# Substitutions in a minibinder against a cyanobacterial rRNA methylase

The starting design was an 89-residue helical minibinder that sat with its second and third helices against the target, a protein of the rRNA methylase family from Cyanobacteriota (possibly a single domain of it).

Target sequence: MAHQVIGTAFNDHTPCLVVCASLVEKITNQAALCRTCEVLGVNRLVLPEPDDSWEFRKVAVSAQRWQSVEYCAPDQLRQWLWQQQTYTRVALALGVASQPLVNYDFAAKTLLVLGRELTGIPADIEALCDVVLAIPQYGRVESLNVQTAGAIAIYEYNRQWR

Starting design: DDDDDDDSESARERRRRRRRQIRDLEKLARKIIRLLKSGEISDAAERLRLKLALARVIAQIMRLQGKTFEEFDDALAKILADIQESQNQ

The predicted pose of the binder on its target:
């Protein structure tokens, strides 16, 4: 906090977390993220396209009624992400080459980018992010579910800013 | 008429910081390009990581310069093509 004030008097320290799930493909993961974001007070969730299916509603449990949602299809994501200049753009990636989440200090204005379930974040999207984070893995299973990884990152953001 | 030297000095400080950032990032970009062209890095995974790092550095420079997404996309494609051509020789 003090370090962020030194150097510029106009850093807007009002917390604002945007979660970008434009790359998340499975409806159940999108709906679970919607529920998680609403419960944890995420300011905006970005989904690839509208979905009013019973599958979405069953998992979201009415969260879609309250959660602020914006839509951005994957093929528009590069340009959309470039335009988000007021946010620190944080890719939540798989693997060990990334900075660990536990040691990262989130900016007040954070845009969290989640990846595709099987292939993660494409290189061209990752290059448009300011930081690449990973949740350290200690077990034998290949990776966390994307909704679970998102929830962990959202919780850590809230721990720092709420 | 408010004579606000603090606001004017703050603006000059922000411009100086931005210019230093760009210079430092340009130095980093040149170093990565030299490594990729040198032939010293042959491992495919490491080459991919360097290309990602380069892309991120170029994006940071061009955002600081106020460039458009299309300008960035075009510039990055040209830089990567140039690196690829050096590897085909």
């Amino acid at each position: 906090m003090a370090h962020q004030v030194i150097g510029t008097a106009f850093n807007d320290h009002t917390p604002c977390l945007v979660v970008c799930a434009s790359l998340v493909e499975k409806i159940t993961n999108q709906a679970a993220l919607c529920r998680t974001c609403e419960v944890l007070g995420v300011n905006r969730l970005v989904l690839p396209e509208p979905d009013d299916s019973w599958e979405f509603r069953k998992v979201a449990v009415s969260a879609q009624r309250w959660q602020s949602v914006e839509y951005c299809a994957p093929d528009q994501l590069r340009q959309w992400l470039w335009q988000q200049q007021t946010y620190t753009r944080v890719a939540l990636a798989l693997g060990v080459a990334s900075q660990p989440l536990v040691n990262y200090d989130f900016a007040a204005k954070t845009l969290l980018v989640l990846g595709r379930e099987l292939t993660g974040i494409p290189a061209d999207i990752e290059a448009l992010c300011d930081v690449v984070l990973a949740i350290p893995q200690y077990g034998r299973v290949e990776s966390l579910n994307v909704q679970t990884a998102g929830a962990i990152a959202i919780y850590e953001y809230n721990r720092q800013w709420r | 008429d408010d004579d606000d030297d603090d606001d004017s000095e703050s603006a000059r400080e922000r411009r100086r910081r931005r210019r230093r950032q760009i210079r430092d990032l340009e130095k980093l970009a040149r170093k990565i390009i030299r490594l990729l062209k040198s032939g010293e890095i042959s491992d495919a995974a490491e080459r991919l990581r360097l290309k990602l790092a380069l892309a991120r550095v170029i994006a940071q420079i061009m955002r600081l310069q106020g460039k458009t997404f299309e300008e960035f996309d075009d510039a990055l494609a040209k830089i990567l093509a140039d690196i690829q051509e050096s590897q085909n020789q």

From binder helix 2, L52 touched target A123. Binder R63 lay against target W82 and the like-charged R89, hydrogen-bonded to the backbone of L128 and formed a salt bridge with D130. From helix 3, F69 covered target R78, Q79 and W82, F72 met target W82 and L128, and D73 paired with target R78.

All structures and binding effects here were computed, and none was measured. Each candidate was compared with the parent sequence, meaning the best design up to that point. Substituted positions always belong to the binder.

## R to W at position 14, R to K at position 63

Predicted binding was reduced. R14, in helix 1, had no lasting contact with the target, whereas R63 had several. Lysine keeps the charge but lacks arginine's broad hydrogen-bonding group, which may have mattered. The candidate could not be placed reliably, so the contacts offered no explanation.

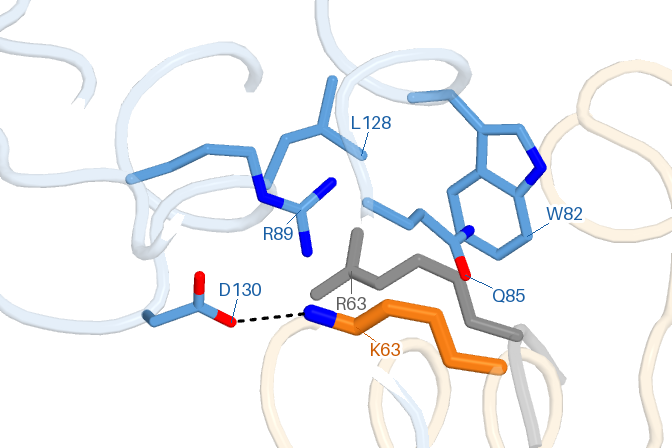
R to K at position 63 near target W82, R89 and D130, with the old side chain gray, the new one orange and target residues blue. Each close-up shows one of several predicted models, with close polar atoms joined by dashes; the discussion ignores those that don't recur across predictions.

## L to V at position 52, F to Y at position 72

This pair improved predicted binding greatly and became the parent sequence. V52 kept the contact with target A123 and added E126, while Y72 met target W82 and L128 as phenylalanine had. Binder R56 also gained a salt bridge to target E126 and a contact with A127. The smaller valine may have let helix 2 settle closer, though the two substitutions were not tested singly.

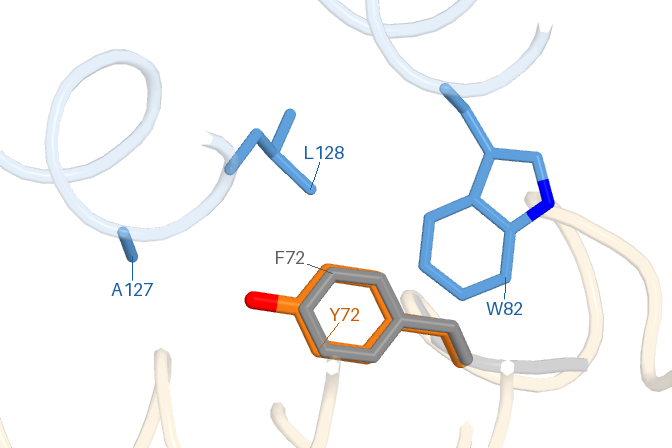
F to Y at position 72, with target W82, A127 and L128.

## K to E at position 67, F to V at position 69

A large reduction in predicted binding followed. In the loop before helix 3, K67 had only grazed target W82, and E67 made a backbone hydrogen bond to it. V69, however, reached only W82, giving up target R78 and Q79, and binder V52 lost target E126. Valine was probably too short to cover the patch beneath the phenylalanine ring.

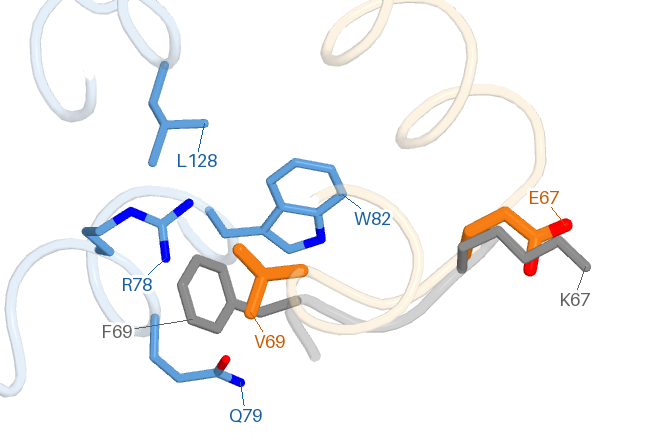
K to E at position 67 and F to V at position 69, with target R78, Q79 and W82.

## Q to L at position 21, Y to S at position 72

Predicted binding was sharply reduced, and no dependable binding mode emerged. Q21, in helix 1, had made no persistent contact. The likelier cause was position 72, where a small polar serine could hardly replace an aromatic ring resting against target W82 and L128.

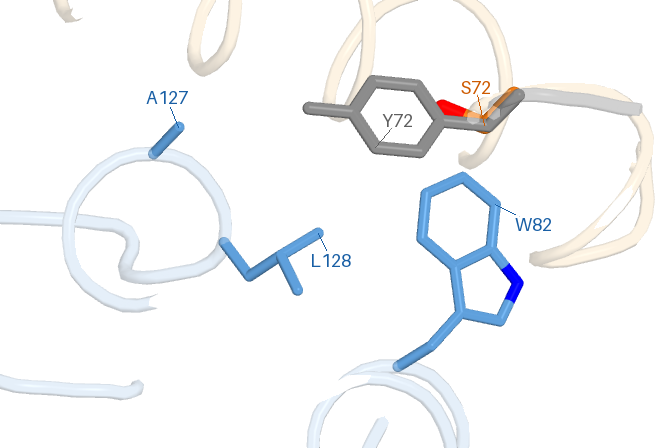
Y to S at position 72, overlaid on the parent's pose, with target W82, A127 and L128.

## D to F at position 3, Y to F at position 72

These substitutions reduced predicted binding. Position 3, in the N-terminal tail, engaged the target with neither side chain. F72 still met target W82 and L128, but binder V52 lost target E126. The result hinted that the tyrosine hydroxyl helped, although the contacts did not show how and the tail substitution may have contributed.

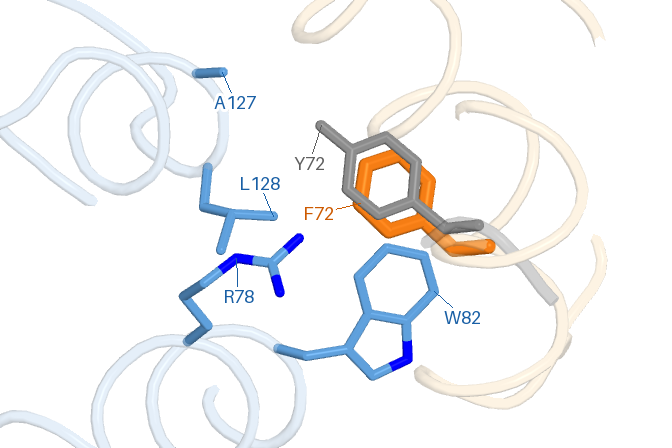
Y to F at position 72, with target R78, W82 and L128.

## V to E at position 52, F to V at position 69

The candidate showed reduced predicted binding. E52 traded valine's contacts with target A123 and E126 for a negative charge beside E126, a probable repulsion. V69 again touched only target W82. The binder shifted, with Q60 gaining a hydrogen bond to the backbone of target D130 and R56 losing one to that of target C129.

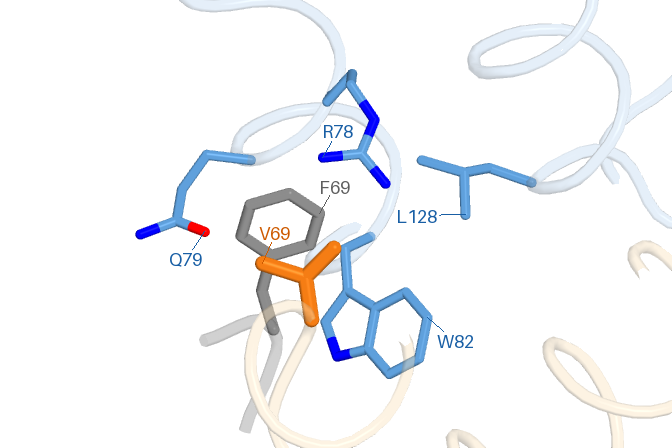
F to V at position 69, with target R78, Q79 and W82.

## D to V at position 3, R to V at position 56

Here predicted binding was reduced. Position 3 again stayed clear of the target. In helix 2, R56 had formed a salt bridge with target E126 and hydrogen bonds to the backbone of E126 and C129. Valine can make neither kind of bond with its side chain and kept only the contact with target A127, which plausibly explained the decline. Binder R63 also lost contact with target R89.

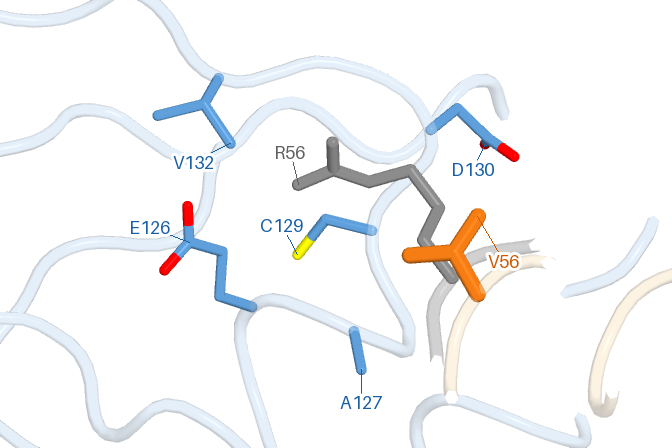
R to V at position 56, with target E126, A127 and C129.

## Q to L at position 21, R to E at position 63

Predicted binding was essentially unchanged, and the parent sequence was kept. L21 made no lasting contact. In the parent, R63 lay against target W82, Q85 and R89. E63 retained the first two and formed a salt bridge with R89, but sat near the negative target D130, so one charge conflict may simply have replaced another. Binder E70 gained a hydrogen bond to target Q79, while V52 lost target E126.

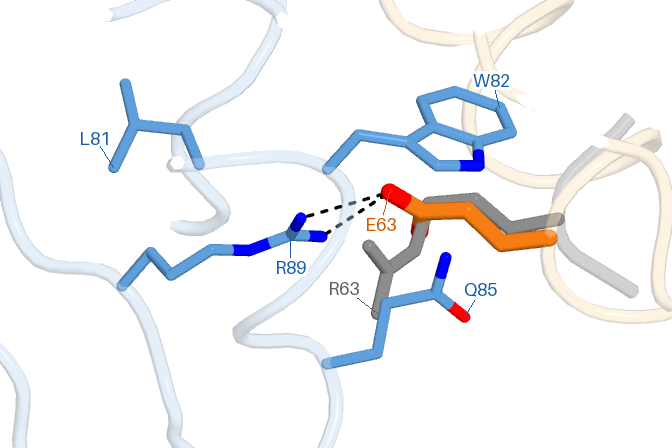
R to E at position 63, with target W82, Q85 and R89.

## V to M at position 52, R to F at position 56

Together these reduced predicted binding substantially. M52 touched target A123 but no longer E126. F56 kept target A127 while giving up arginine's salt bridge and backbone hydrogen bonds. Two bulky nonpolar side chains appeared to be poor partners for the carboxylate and backbone oxygens on this part of the target.

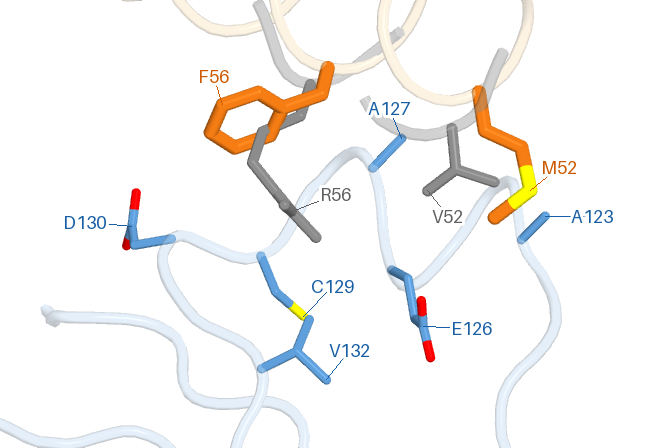
V to M at position 52 and R to F at position 56, with target A123, E126, A127 and C129.

## V to R at position 52, Y to R at position 72

Predicted binding was greatly reduced, and the binder's placement became uncertain. Although arginine at 52 might in principle pair with target E126, both substitutions put long charged side chains where the parent had met nonpolar surface, at target A123 and at W82 and L128. Either could have been responsible.

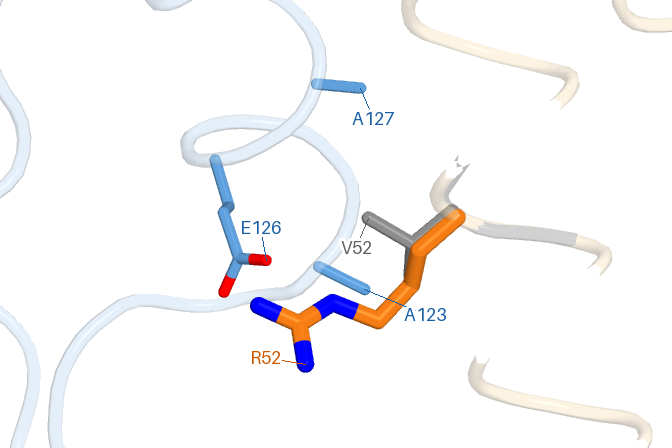
V to R at position 52, overlaid on the parent's pose, with target A123, E126 and A127.

## S to I at position 10, D to N at position 73

The outcome was a reduction in predicted binding. Position 10, in helix 1, had no regular contact before or after. D73 had formed a salt bridge with target R78, whereas N73 held no stable contact. Since asparagine is similar in size but neutral, the missing charge was the probable cause.

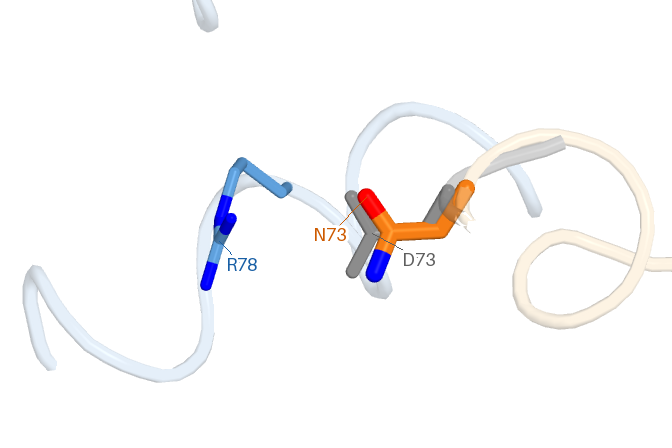
D to N at position 73, with target R78.

## R to E at position 63, F to E at position 69

With two new glutamates, predicted binding was much reduced, and no reliable complex was obtained. E63 had been tolerated earlier, so position 69 was the stronger suspect. A carboxylate there would remove the nonpolar cover over target R78, Q79 and W82, a loss that the nearby positive charge apparently could not offset.

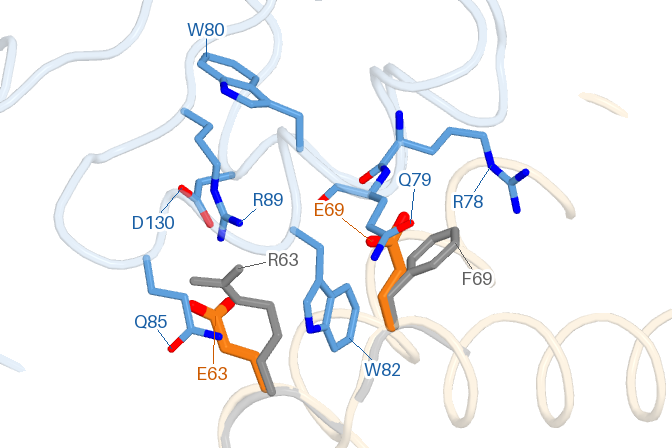
R to E at position 63 and F to E at position 69, overlaid on the parent's pose, with target R78, Q79, W82 and R89.

## Q to I at position 21, M to F at position 62

This pair left predicted binding about unchanged and was not carried forward. I21 stayed off the interface. In helix 2, M62 had only brushed target W82, and F62 rested against it more fully, but the added aromatic contact brought no evident benefit.

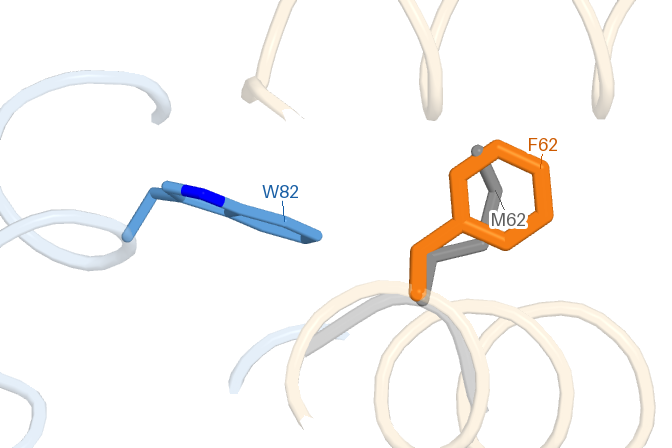
M to F at position 62, with target W82.

## Q to V at position 21, E to S at position 70

Again predicted binding was effectively unchanged, and the parent sequence stood. V21 made no sustained contact. E70, in helix 3, had a marginal contact with target Q79 that serine lacked, suggesting that this side chain contributed little.

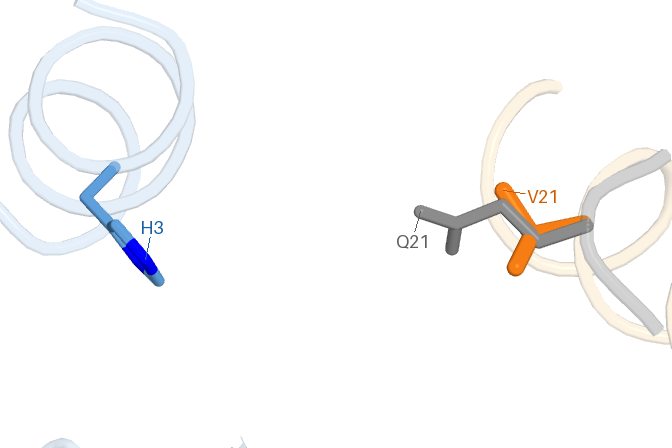
Q to V at position 21, with target H3.

## M to F at position 62, F to W at position 69

Predicted binding was reduced. F62 again lay against target W82, and W69 added target L128 to the contacts with R78, Q79 and W82. However, the salt bridges from binder R56 to target E126 and from binder D73 to target R78 both disappeared. As F62 had been tolerated before, the bulkier tryptophan probably disturbed the fit.

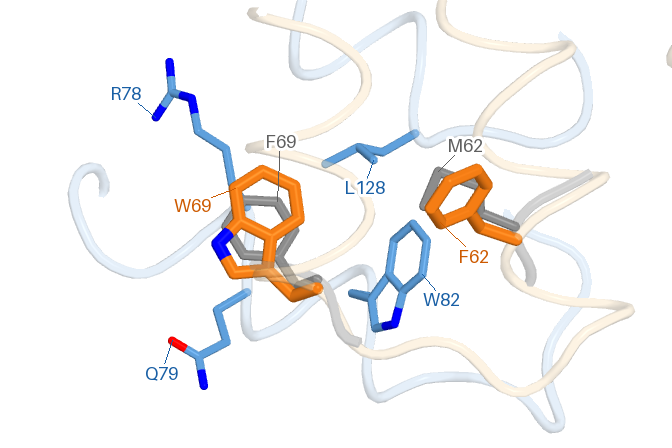
M to F at position 62 and F to W at position 69, with target R78, Q79, W82 and L128.

## R to D at position 63, F to Q at position 69

These changes reduced predicted binding severely and left the binder without a trustworthy position. Aspartate is much shorter than the arginine that had reached target W82, Q85 and R89, and glutamine is far more polar than the ring that had covered R78, Q79 and W82. Both plausibly stripped packing from around the target tryptophan.

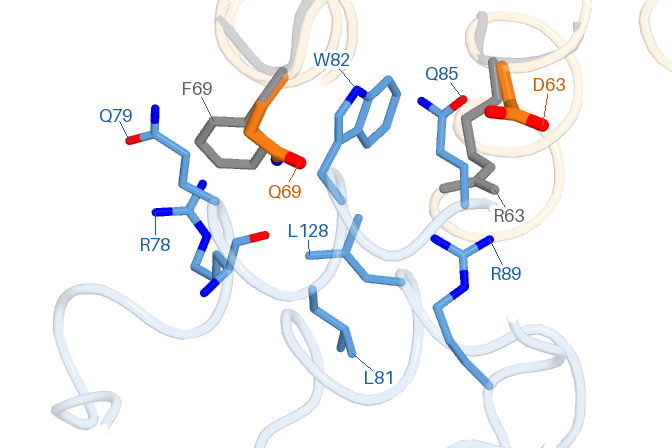
R to D at position 63 and F to Q at position 69, overlaid on the parent's pose, with target R78, Q79, W82 and R89.

## R to M at position 63, F to L at position 69

Predicted binding was improved, and this candidate became the parent sequence. M63 kept the contacts with target W82, Q85 and R89 without bringing a positive charge next to R89. L69 covered target R78, Q79 and W82 as phenylalanine had. Relief of the charge conflict may have helped, but neither substitution was isolated. The gain came even though binder V52 lost target E126 and R56 lost its hydrogen bond to the backbone of target C129.

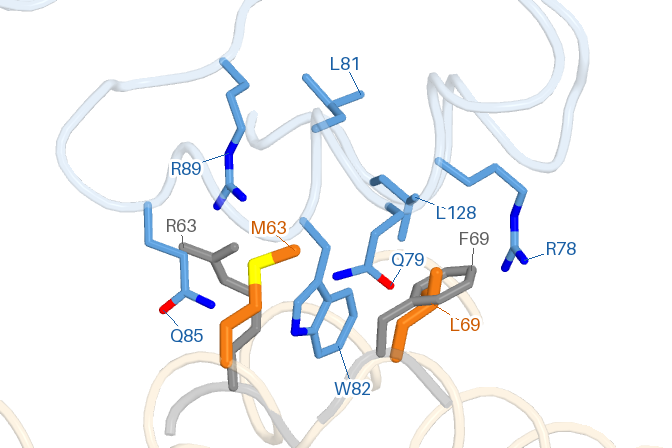
R to M at position 63 and F to L at position 69, with target R78, Q79, W82, Q85 and R89.

## R to A at position 56, L to F at position 69

Against the new parent sequence, predicted binding was reduced. A56 still touched target A127 but could not form the salt bridge with E126. F69 met the same target residues as leucine, namely R78, Q79 and W82. The lost salt bridge was the more visible explanation, in line with the other replacements of R56, though the return to phenylalanine may have played a part.

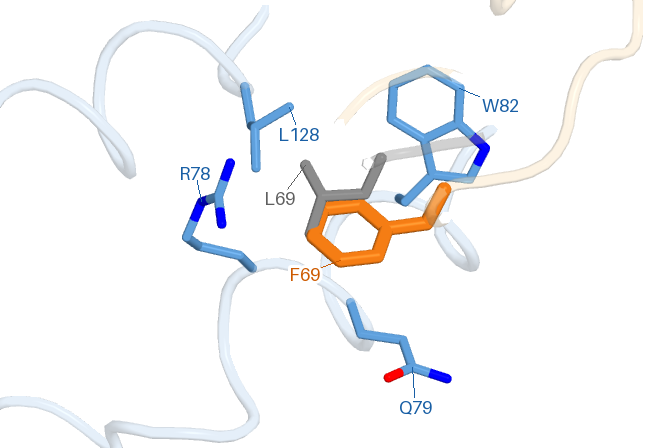
L to F at position 69, with target R78, Q79 and W82.

## The final design

The best design carried L to V at position 52, R to M at position 63, F to L at position 69 and F to Y at position 72. Its predicted binding was greatly improved over the start, and its interface was modelled with confidence.

Final sequence: DDDDDDDSESARERRRRRRRQIRDLEKLARKIIRLLKSGEISDAAERLRLKVALARVIAQIMMLQGKTLEEYDDALAKILADIQESQNQ

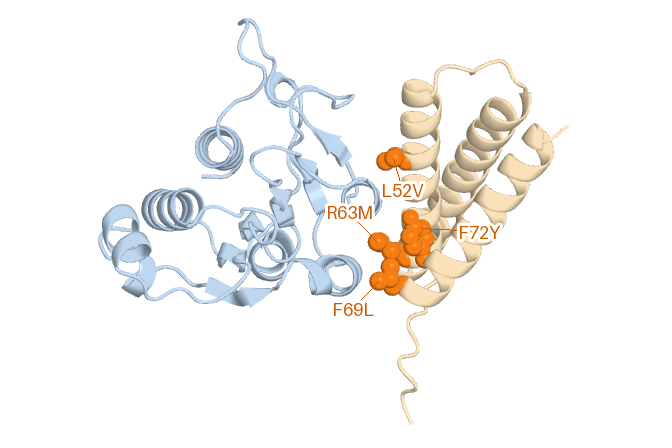
The whole final complex, with the target pale blue, the binder pale orange and side chains that differ from the start as orange spheres.

## What the target wants from a binder

The predictions favored nonpolar packing around target W82, which in the final design met binder M62, M63, L69 and Y72 and formed a backbone hydrogen bond with K67. Position 72 did best with an aromatic ring, preferably tyrosine. Position 69 suited leucine or phenylalanine, while candidates with the shorter valine, bulkier tryptophan or polar glutamate or glutamine fared worse. At 63, between target R89 and D130, the best design used a long, neutral methionine.

Two salt bridges flanked this core, from binder R56 to target E126 and from binder D73 to target R78, and every candidate that replaced either residue had reduced predicted binding. At 52, the predictions favored a small valine over longer or charged side chains. Positions 21, 62 and 70 tolerated some change but offered no gain. The main things to avoid were charged or small polar side chains at 69 and 72, excess bulk at 69, and loss of either flanking charge.